The target is a bacterial thioesterase domain-containing protein.

Target sequence: MTEPTEAAAGGALPSAFDPAAFMRMTRRYGHGAAVGIRYDAHGADWVQLAFDWKPDLVGEPATGVIASGPILTLMDTATSMAIWAKLDRFIPQATLDLRVDYLRPATPHRTVIGRGQCYRVTRSIAFVRGQAHDGDPADPIAHVVGTFMFLEDRG

Starting minibinder sequence: SEYLKMMIFVFEHGGVNDEQAKLMYDDLIASDSVTEEQKEVLRKYPHDGDLAMIKLTEFVKSQ

Structure prediction before any mutation:
């Protein structure tokens, strides 16, 4: 039996933004639903999400290699949720820029895991980074950096 | 509510298709986190989940 972990979510007080709850509330909708993105873990400024291999996600039929789109969706979701984790609240935002370096193809039939981190927030802009891997975080399949713009005043 | 703000965000930015808009409509109607006033907006468009969400979004933003 695989043990789920909340080890990185160390606070004793209730948080105003809960990445696991957000994923439960929204998993049935949008591009994330089509990919099958699920919550894995989070910390104070990072969120880790995952999706399992399935034939619908394949971009290279001869090999079973996952298309780049699912990986982009994973990383856009994980980095945007990391901003809300860092702020400890939900605020509407839009991706300004998300650069993805695809380092190698994901190995077919493996779960893809993506961690996004928000490392800086200004009044109107959040800065993020992250990586994806297919089992070994020391051997990533993709690296991302990017920025988001808040669509409401942060107050 | 925060729940409703999150759902509107997902509707507007998450690539919600027609089938998913129907699911979202049903989930919002069933939710204790959506007021009866907000549900009444949705119920005006019971056959078109996409339109119902558009109208709910307009209603919420007009507040």

All structures and outcomes here are computed predictions, and none has been checked by experiment.

## Variant 1: Phe9Lys

Problem: How would Phe9Lys change the binder's engagement with the target?

Solution: It is predicted to weaken engagement. Phe9, in the binder's first helix, rests against the target's Trp84, Phe90, Pro92 and Gln93. With lysine there, the binder cannot be placed reliably. A flexible, charged side chain probably suits this largely nonpolar patch poorly. The starting design remains the running best.

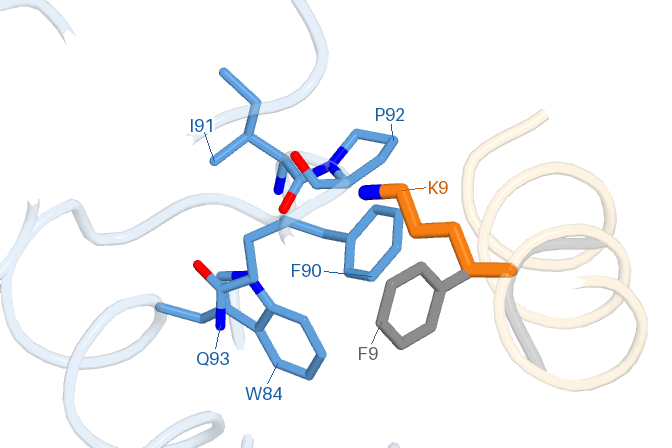
Phe9Lys laid onto the earlier pose near target Trp84, Phe90, Pro92 and Gln93, with the old side chain gray, the new one orange and target residues blue. These views use one predicted model apiece and draw its polar contacts as dashes; some don't hold up in repeat predictions, and the text doesn't count them.

## Variant 2: Met6Gln and Val16Met

Problem: True or false: Met6Gln with Val16Met would cost the binder some of its binding.

Solution: False; predicted binding is retained. In the first helix, Met6 lies against target Phe17, Phe22 and Phe90, and glutamine trades Phe17 for Met25. In the binder's loop, Val16 only grazes target Tyr29 and Gly30, whereas methionine settles against Tyr29. Other contacts come and go, including a lost hydrogen bond from binder Gln20 to target Gly30. Gains and losses may cancel, and neither replacement is kept.

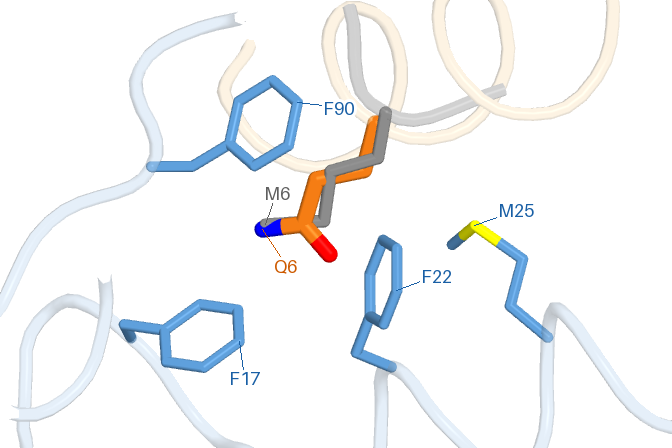
Met6Gln with target Phe17, Phe22, Met25 and Phe90.

## Variant 3: Asp27Tyr

Problem: Is binding to the target diminished in the Asp27Tyr variant?

Solution: Yes, predicted binding is greatly diminished. Asp27, in the binder's second helix, forms a salt bridge with target Arg28 and a hydrogen bond to Tyr29. The variant yields no dependable bound arrangement. Tyrosine is bulky and uncharged, so losing the charge pairing is a likely cause. Asp27 stays.

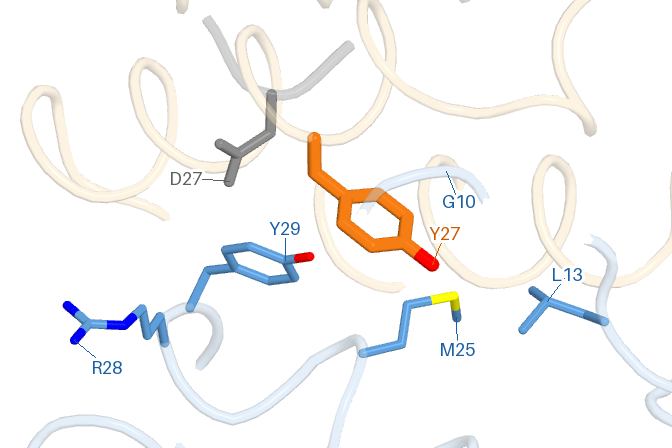
Asp27Tyr with target Met25, Arg28 and Tyr29.

## Variant 4: Met6Tyr

Problem: Should we worry that Met6Tyr might wreck binding?

Solution: No, it is predicted to enhance it. Tyrosine keeps methionine's contacts with target Phe17, Phe22 and Phe90 and adds Met25. A broad ring plausibly fills this aromatic cluster better, enough to outweigh lost contacts elsewhere, including the salt bridge between binder Lys5 and target Glu152. This variant becomes the running best.

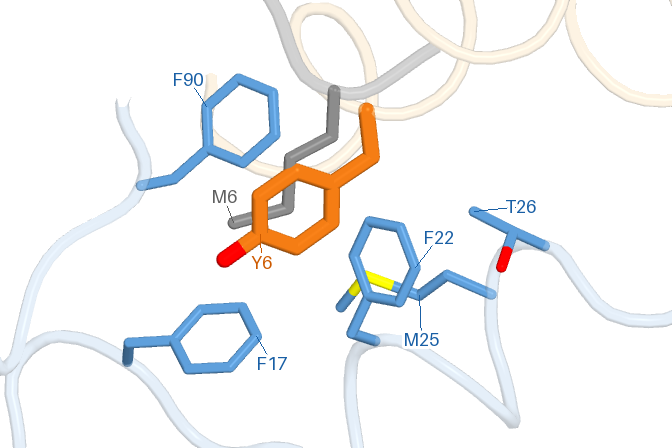
Met6Tyr with target Phe17, Phe22, Met25 and Phe90.

## Variant 5: Met24Phe

Problem: Were the binder to carry Met24Phe, how would it fare relative to the running best?

Solution: Likely worse. Both side chains lean on target Tyr29 from the second helix, and binder Asp27 even gains packing against that residue. The contacts do not explain the decline, though a rigid ring may fit less easily than flexible methionine. Met24 stays.

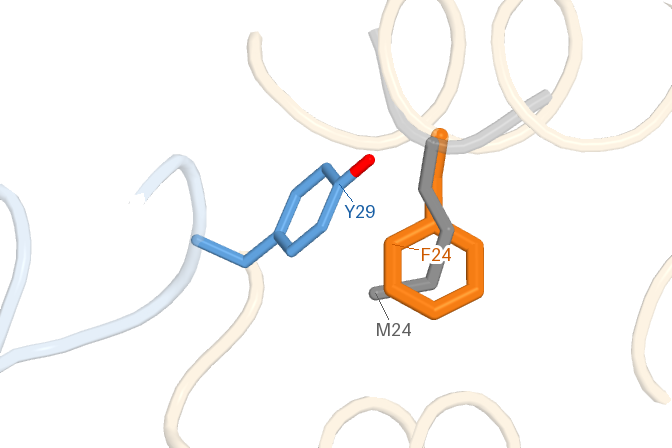
Met24Phe with target Tyr29.

## Variant 6: Phe9Glu

Problem: Assess whether the Phe9Glu variant is likely to gain or lose affinity.

Solution: It is likely to lose affinity. Glutamate still reaches target Trp84 and Phe90 but gives up Pro92. The backbone hydrogen bond between binder Gly14 and target His31 also disappears, although binder His13 gains a hydrogen bond to target Asp76 and binder Lys5 meets Phe90. Both charges have now fared poorly at position 9, suggesting that the patch prefers an uncharged ring. The replacement is dropped.

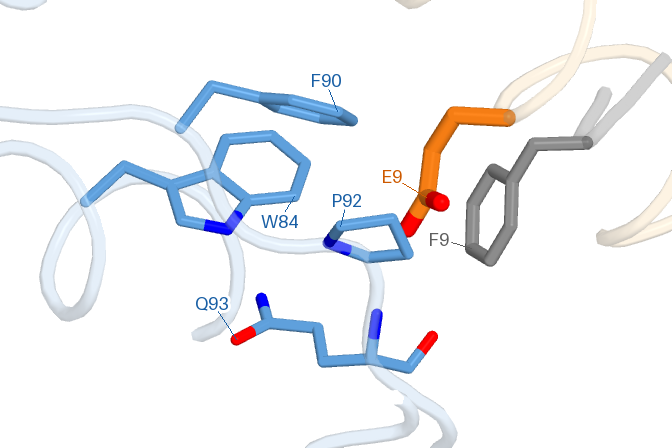
Phe9Glu with target Trp84, Phe90, Pro92 and Gln93.

## Variant 7: Phe9Tyr and Ser33Glu

Problem: How would Phe9Tyr together with Ser33Glu change the binder's engagement?

Solution: The pair is predicted to strengthen engagement. Tyr9 preserves the ring's contacts with target Trp84, Phe90 and Pro92, and adds a hydrogen bond to the backbone of Gln93. Binder position 33, in a loop, makes no lasting target contact as either residue. The new bond is a plausible explanation, but neither replacement is tried alone, so the credit cannot be assigned. Both enter the running best.

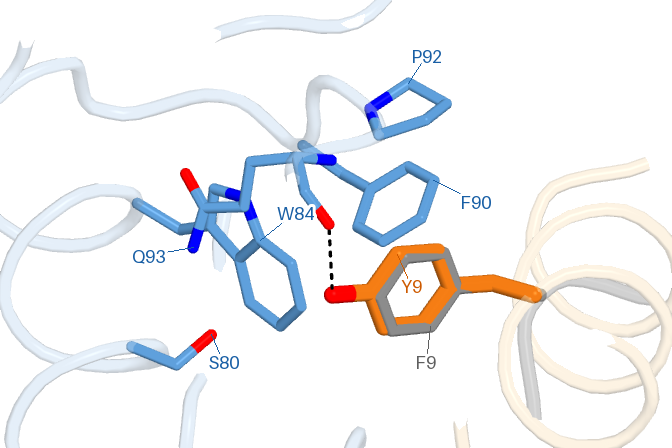
Phe9Tyr with target Trp84, Phe90, Pro92 and Gln93.

## Variant 8: Gln20Asp

Problem: True or false: Gln20Asp would cost the binder some of its binding.

Solution: False; it gains predicted binding. Gln20, in the second helix, touches target Tyr29 and Gly30 and hydrogen-bonds to the Gly30 backbone. Aspartate keeps that bond and the Tyr29 contact, though it no longer packs against Gly30. No added contact accounts for the gain, but a short, charged side chain may hold the bond more firmly. Asp20 joins the running best.

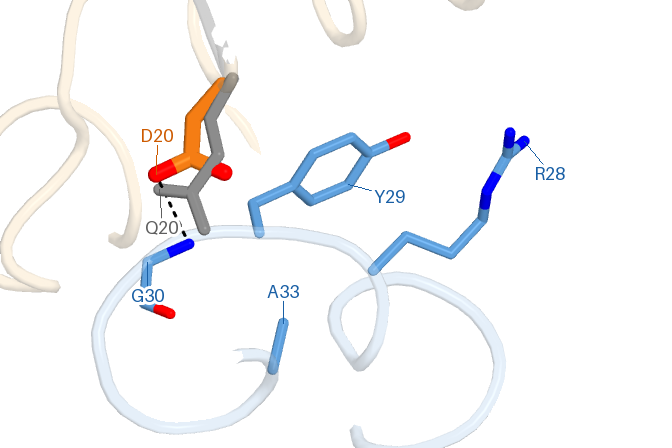
Gln20Asp with target Arg28, Tyr29 and Gly30.

## Variant 9: Asp18Glu

Problem: Is binding diminished in the Asp18Glu variant?

Solution: No, predicted binding is essentially undiminished. Neither side chain at this second-helix position keeps steady contact with the target, and the charge is conserved, so little change is unsurprising. The running best retains Asp18.

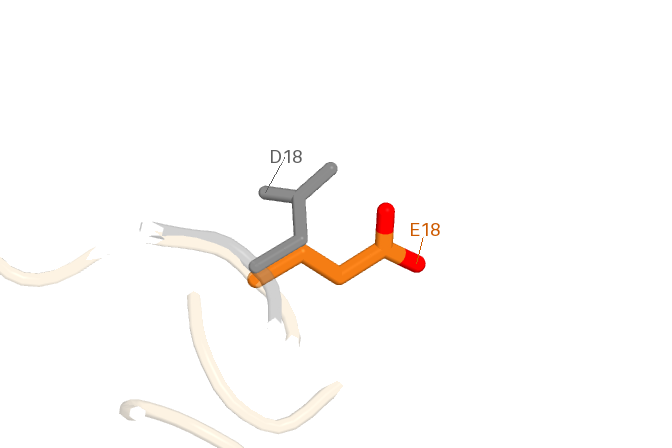
Asp18Glu, with no target residue close enough to draw.

## Variant 10: Leu23Met

Problem: Is there reason to fear that Leu23Met might wreck binding?

Solution: No, it seems to leave predicted binding alone. Leucine and methionine both nestle against target Arg28 and Tyr29 from the second helix. Being nonpolar and similar in size, they probably do the same job. With nothing gained, Leu23 stays.

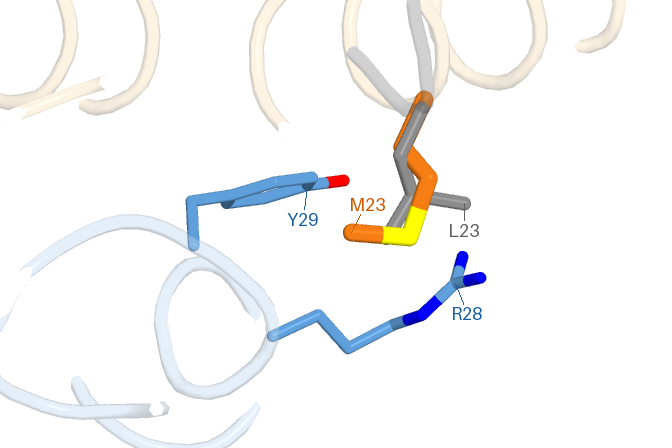
Leu23Met with target Arg28 and Tyr29.

## Variant 11: Asp20Asn

Problem: Were the binder to carry Asp20Asn, how would it compare with the running best?

Solution: It would likely fare worse. Asparagine keeps both the contact with target Tyr29 and the hydrogen bond to the Gly30 backbone. Its shape is nearly aspartate's, which points to the missing negative charge. A carboxylate may accept the bond more strongly or benefit from target Arg28 nearby, though no salt bridge appears. Asp20 stays.

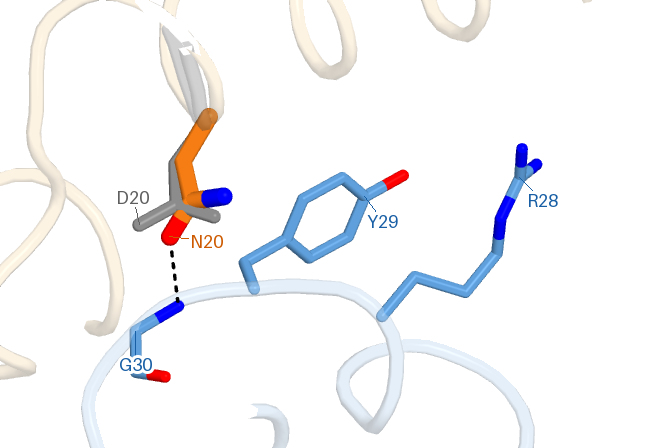
Asp20Asn with target Arg28, Tyr29 and Gly30.

## Variant 12: Tyr3Glu

Problem: Assess whether the Tyr3Glu variant is likely to gain or lose affinity.

Solution: It is likely to lose affinity. Tyr3, early in the first helix, lies against target Met25, which glutamate hardly reaches. Exchanging a broad ring for a smaller, charged group probably sacrifices useful nonpolar packing. Tyr3 stays.

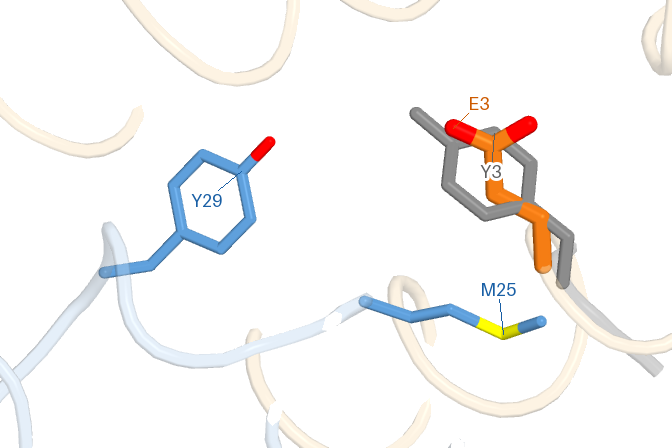
Tyr3Glu with target Met25 and Tyr29.

## Variant 13: Glu2Asp and Leu23Phe

Problem: How would Glu2Asp together with Leu23Phe change the binder's engagement?

Solution: The pair is predicted to weaken engagement. Binder position 2 is marginal either way, brushing target Phe90 as glutamate and Ala16 as aspartate. Phe23 keeps leucine's contact with target Tyr29 but loses Arg28. That loss may matter more, although the two effects cannot be separated. Neither replacement is kept.

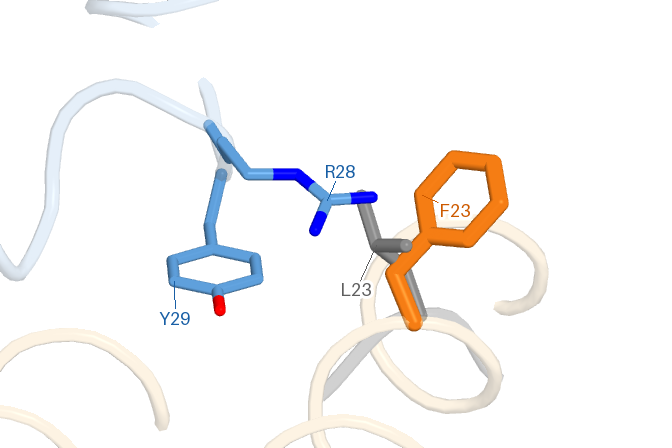
Leu23Phe with target Arg28 and Tyr29.

## Variant 14: Gly14Leu

Problem: True or false: Gly14Leu would cost the binder some of its binding.

Solution: True, and the predicted loss is large. Gly14, in the loop after the first helix, makes a backbone-to-backbone hydrogen bond with target His31. Leucine keeps it, and binder Val10 gains contact with target Tyr29, so the contacts do not explain the drop. Glycine can adopt backbone angles that strain other residues, and this loop may need them. Gly14 stays.

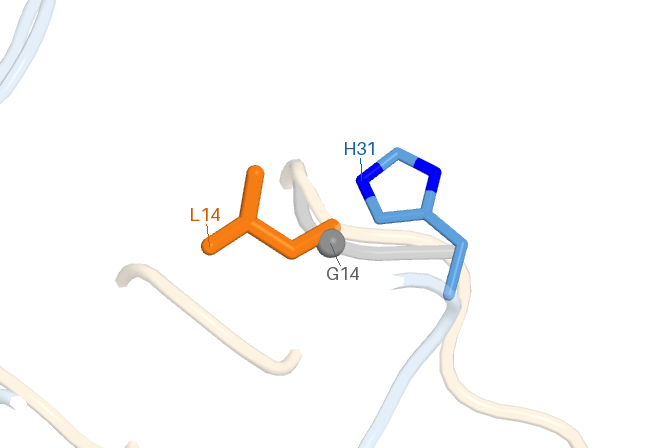
Gly14Leu with target His31.

## Variant 15: Tyr3Phe and Asp20Glu

Problem: Is binding diminished in the variant carrying Tyr3Phe and Asp20Glu?

Solution: Yes, predicted binding is sharply diminished. Yet Phe3 still rests on target Met25, and Glu20 retains the Tyr29 contact and the bond to the Gly30 backbone. The contacts leave the result unexplained. Glutamate's extra length might fit poorly, or the tyrosine hydroxyl might matter, but neither replacement can be blamed alone. Both are dropped.

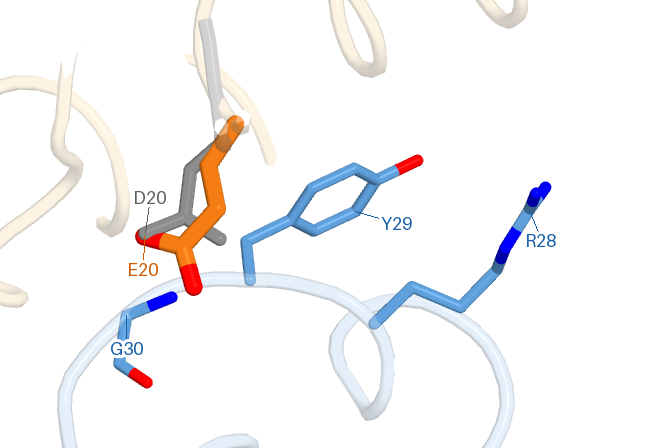
Asp20Glu with target Arg28, Tyr29 and Gly30.

## Variant 16: Gly14Ser

Problem: Should we worry that Gly14Ser might wreck binding?

Solution: Yes, binding is predicted to worsen, though less than with leucine. Again the backbone bond to target His31 survives and binder Val10 picks up target Tyr29. That even a small side chain carries a cost supports the inference that this loop needs glycine's flexibility or lack of bulk. Gly14 stays.

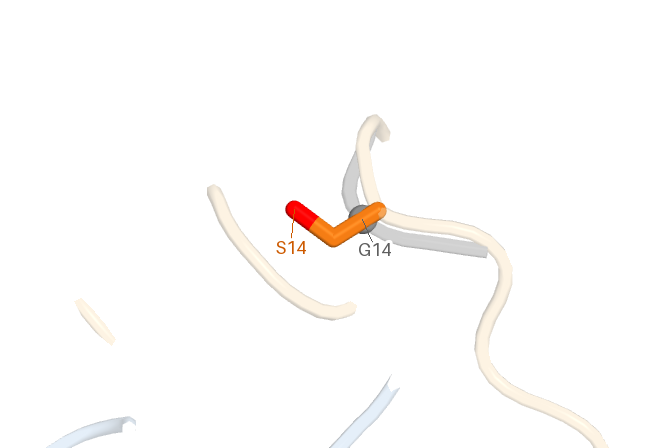
Gly14Ser, with no target residue close enough to draw.

## Variant 17: Leu23His

Problem: Were the binder to carry Leu23His, how would it fare relative to the running best?

Solution: Likely worse. Histidine holds on to target Tyr29 but loses Arg28, as phenylalanine did, while binder Lys5 gains contact with target Phe90. Leucine and methionine reach both Arg28 and Tyr29, suggesting that an aliphatic chain fits here better than a flat ring. Leu23 stays.

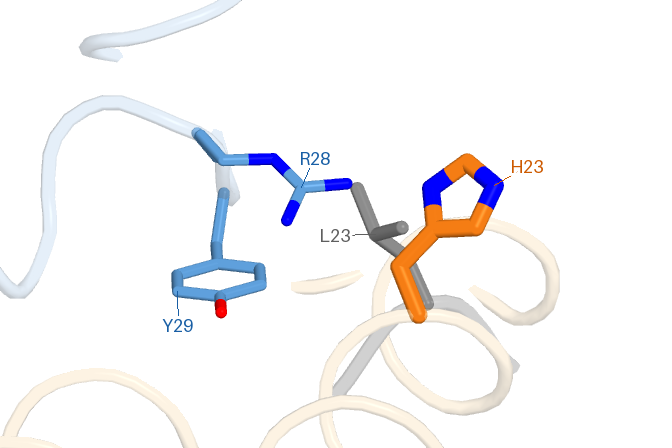
Leu23His with target Arg28 and Tyr29.

## The overall best design

The best design is variant 8, which carries Met6Tyr, Phe9Tyr, Gln20Asp and Ser33Glu. Its interface is modelled with confidence, and it is predicted to bind far better than the starting design.

Final sequence: SEYLKYMIYVFEHGGVNDEDAKLMYDDLIASDEVTEEQKEVLRKYPHDGDLAMIKLTEFVKSQ

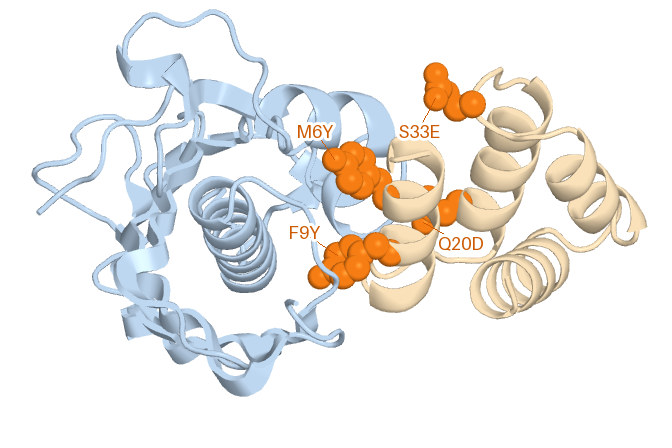
The final complex, with the target pale blue, the binder pale orange and side chains that differ from the start shown as orange spheres.

## What this target wants

On the binder's first helix, the predictions favor aromatic rings: Tyr3 against target Met25, Tyr6 among Phe17, Phe22, Met25 and Phe90, and Tyr9 against Trp84, Phe90 and Pro92, with a hydrogen bond to the Gln93 backbone. Binder Met7 and Val10, never varied, add packing against target Tyr29 and Thr26, respectively. In the following loop, glycine is favored at position 14, where the backbone pairs with target His31.

On the second helix, the predictions favor aspartate at 20 for the target's Gly30 backbone, aspartate at 27 for Arg28 and Tyr29, leucine or methionine at 23, and methionine at 24. All of these touch target Tyr29.

They disfavor a charge at binder position 9, glutamate at 3, a side chain at 14, a neutral amide at 20, and rings at 23, 24 or 27.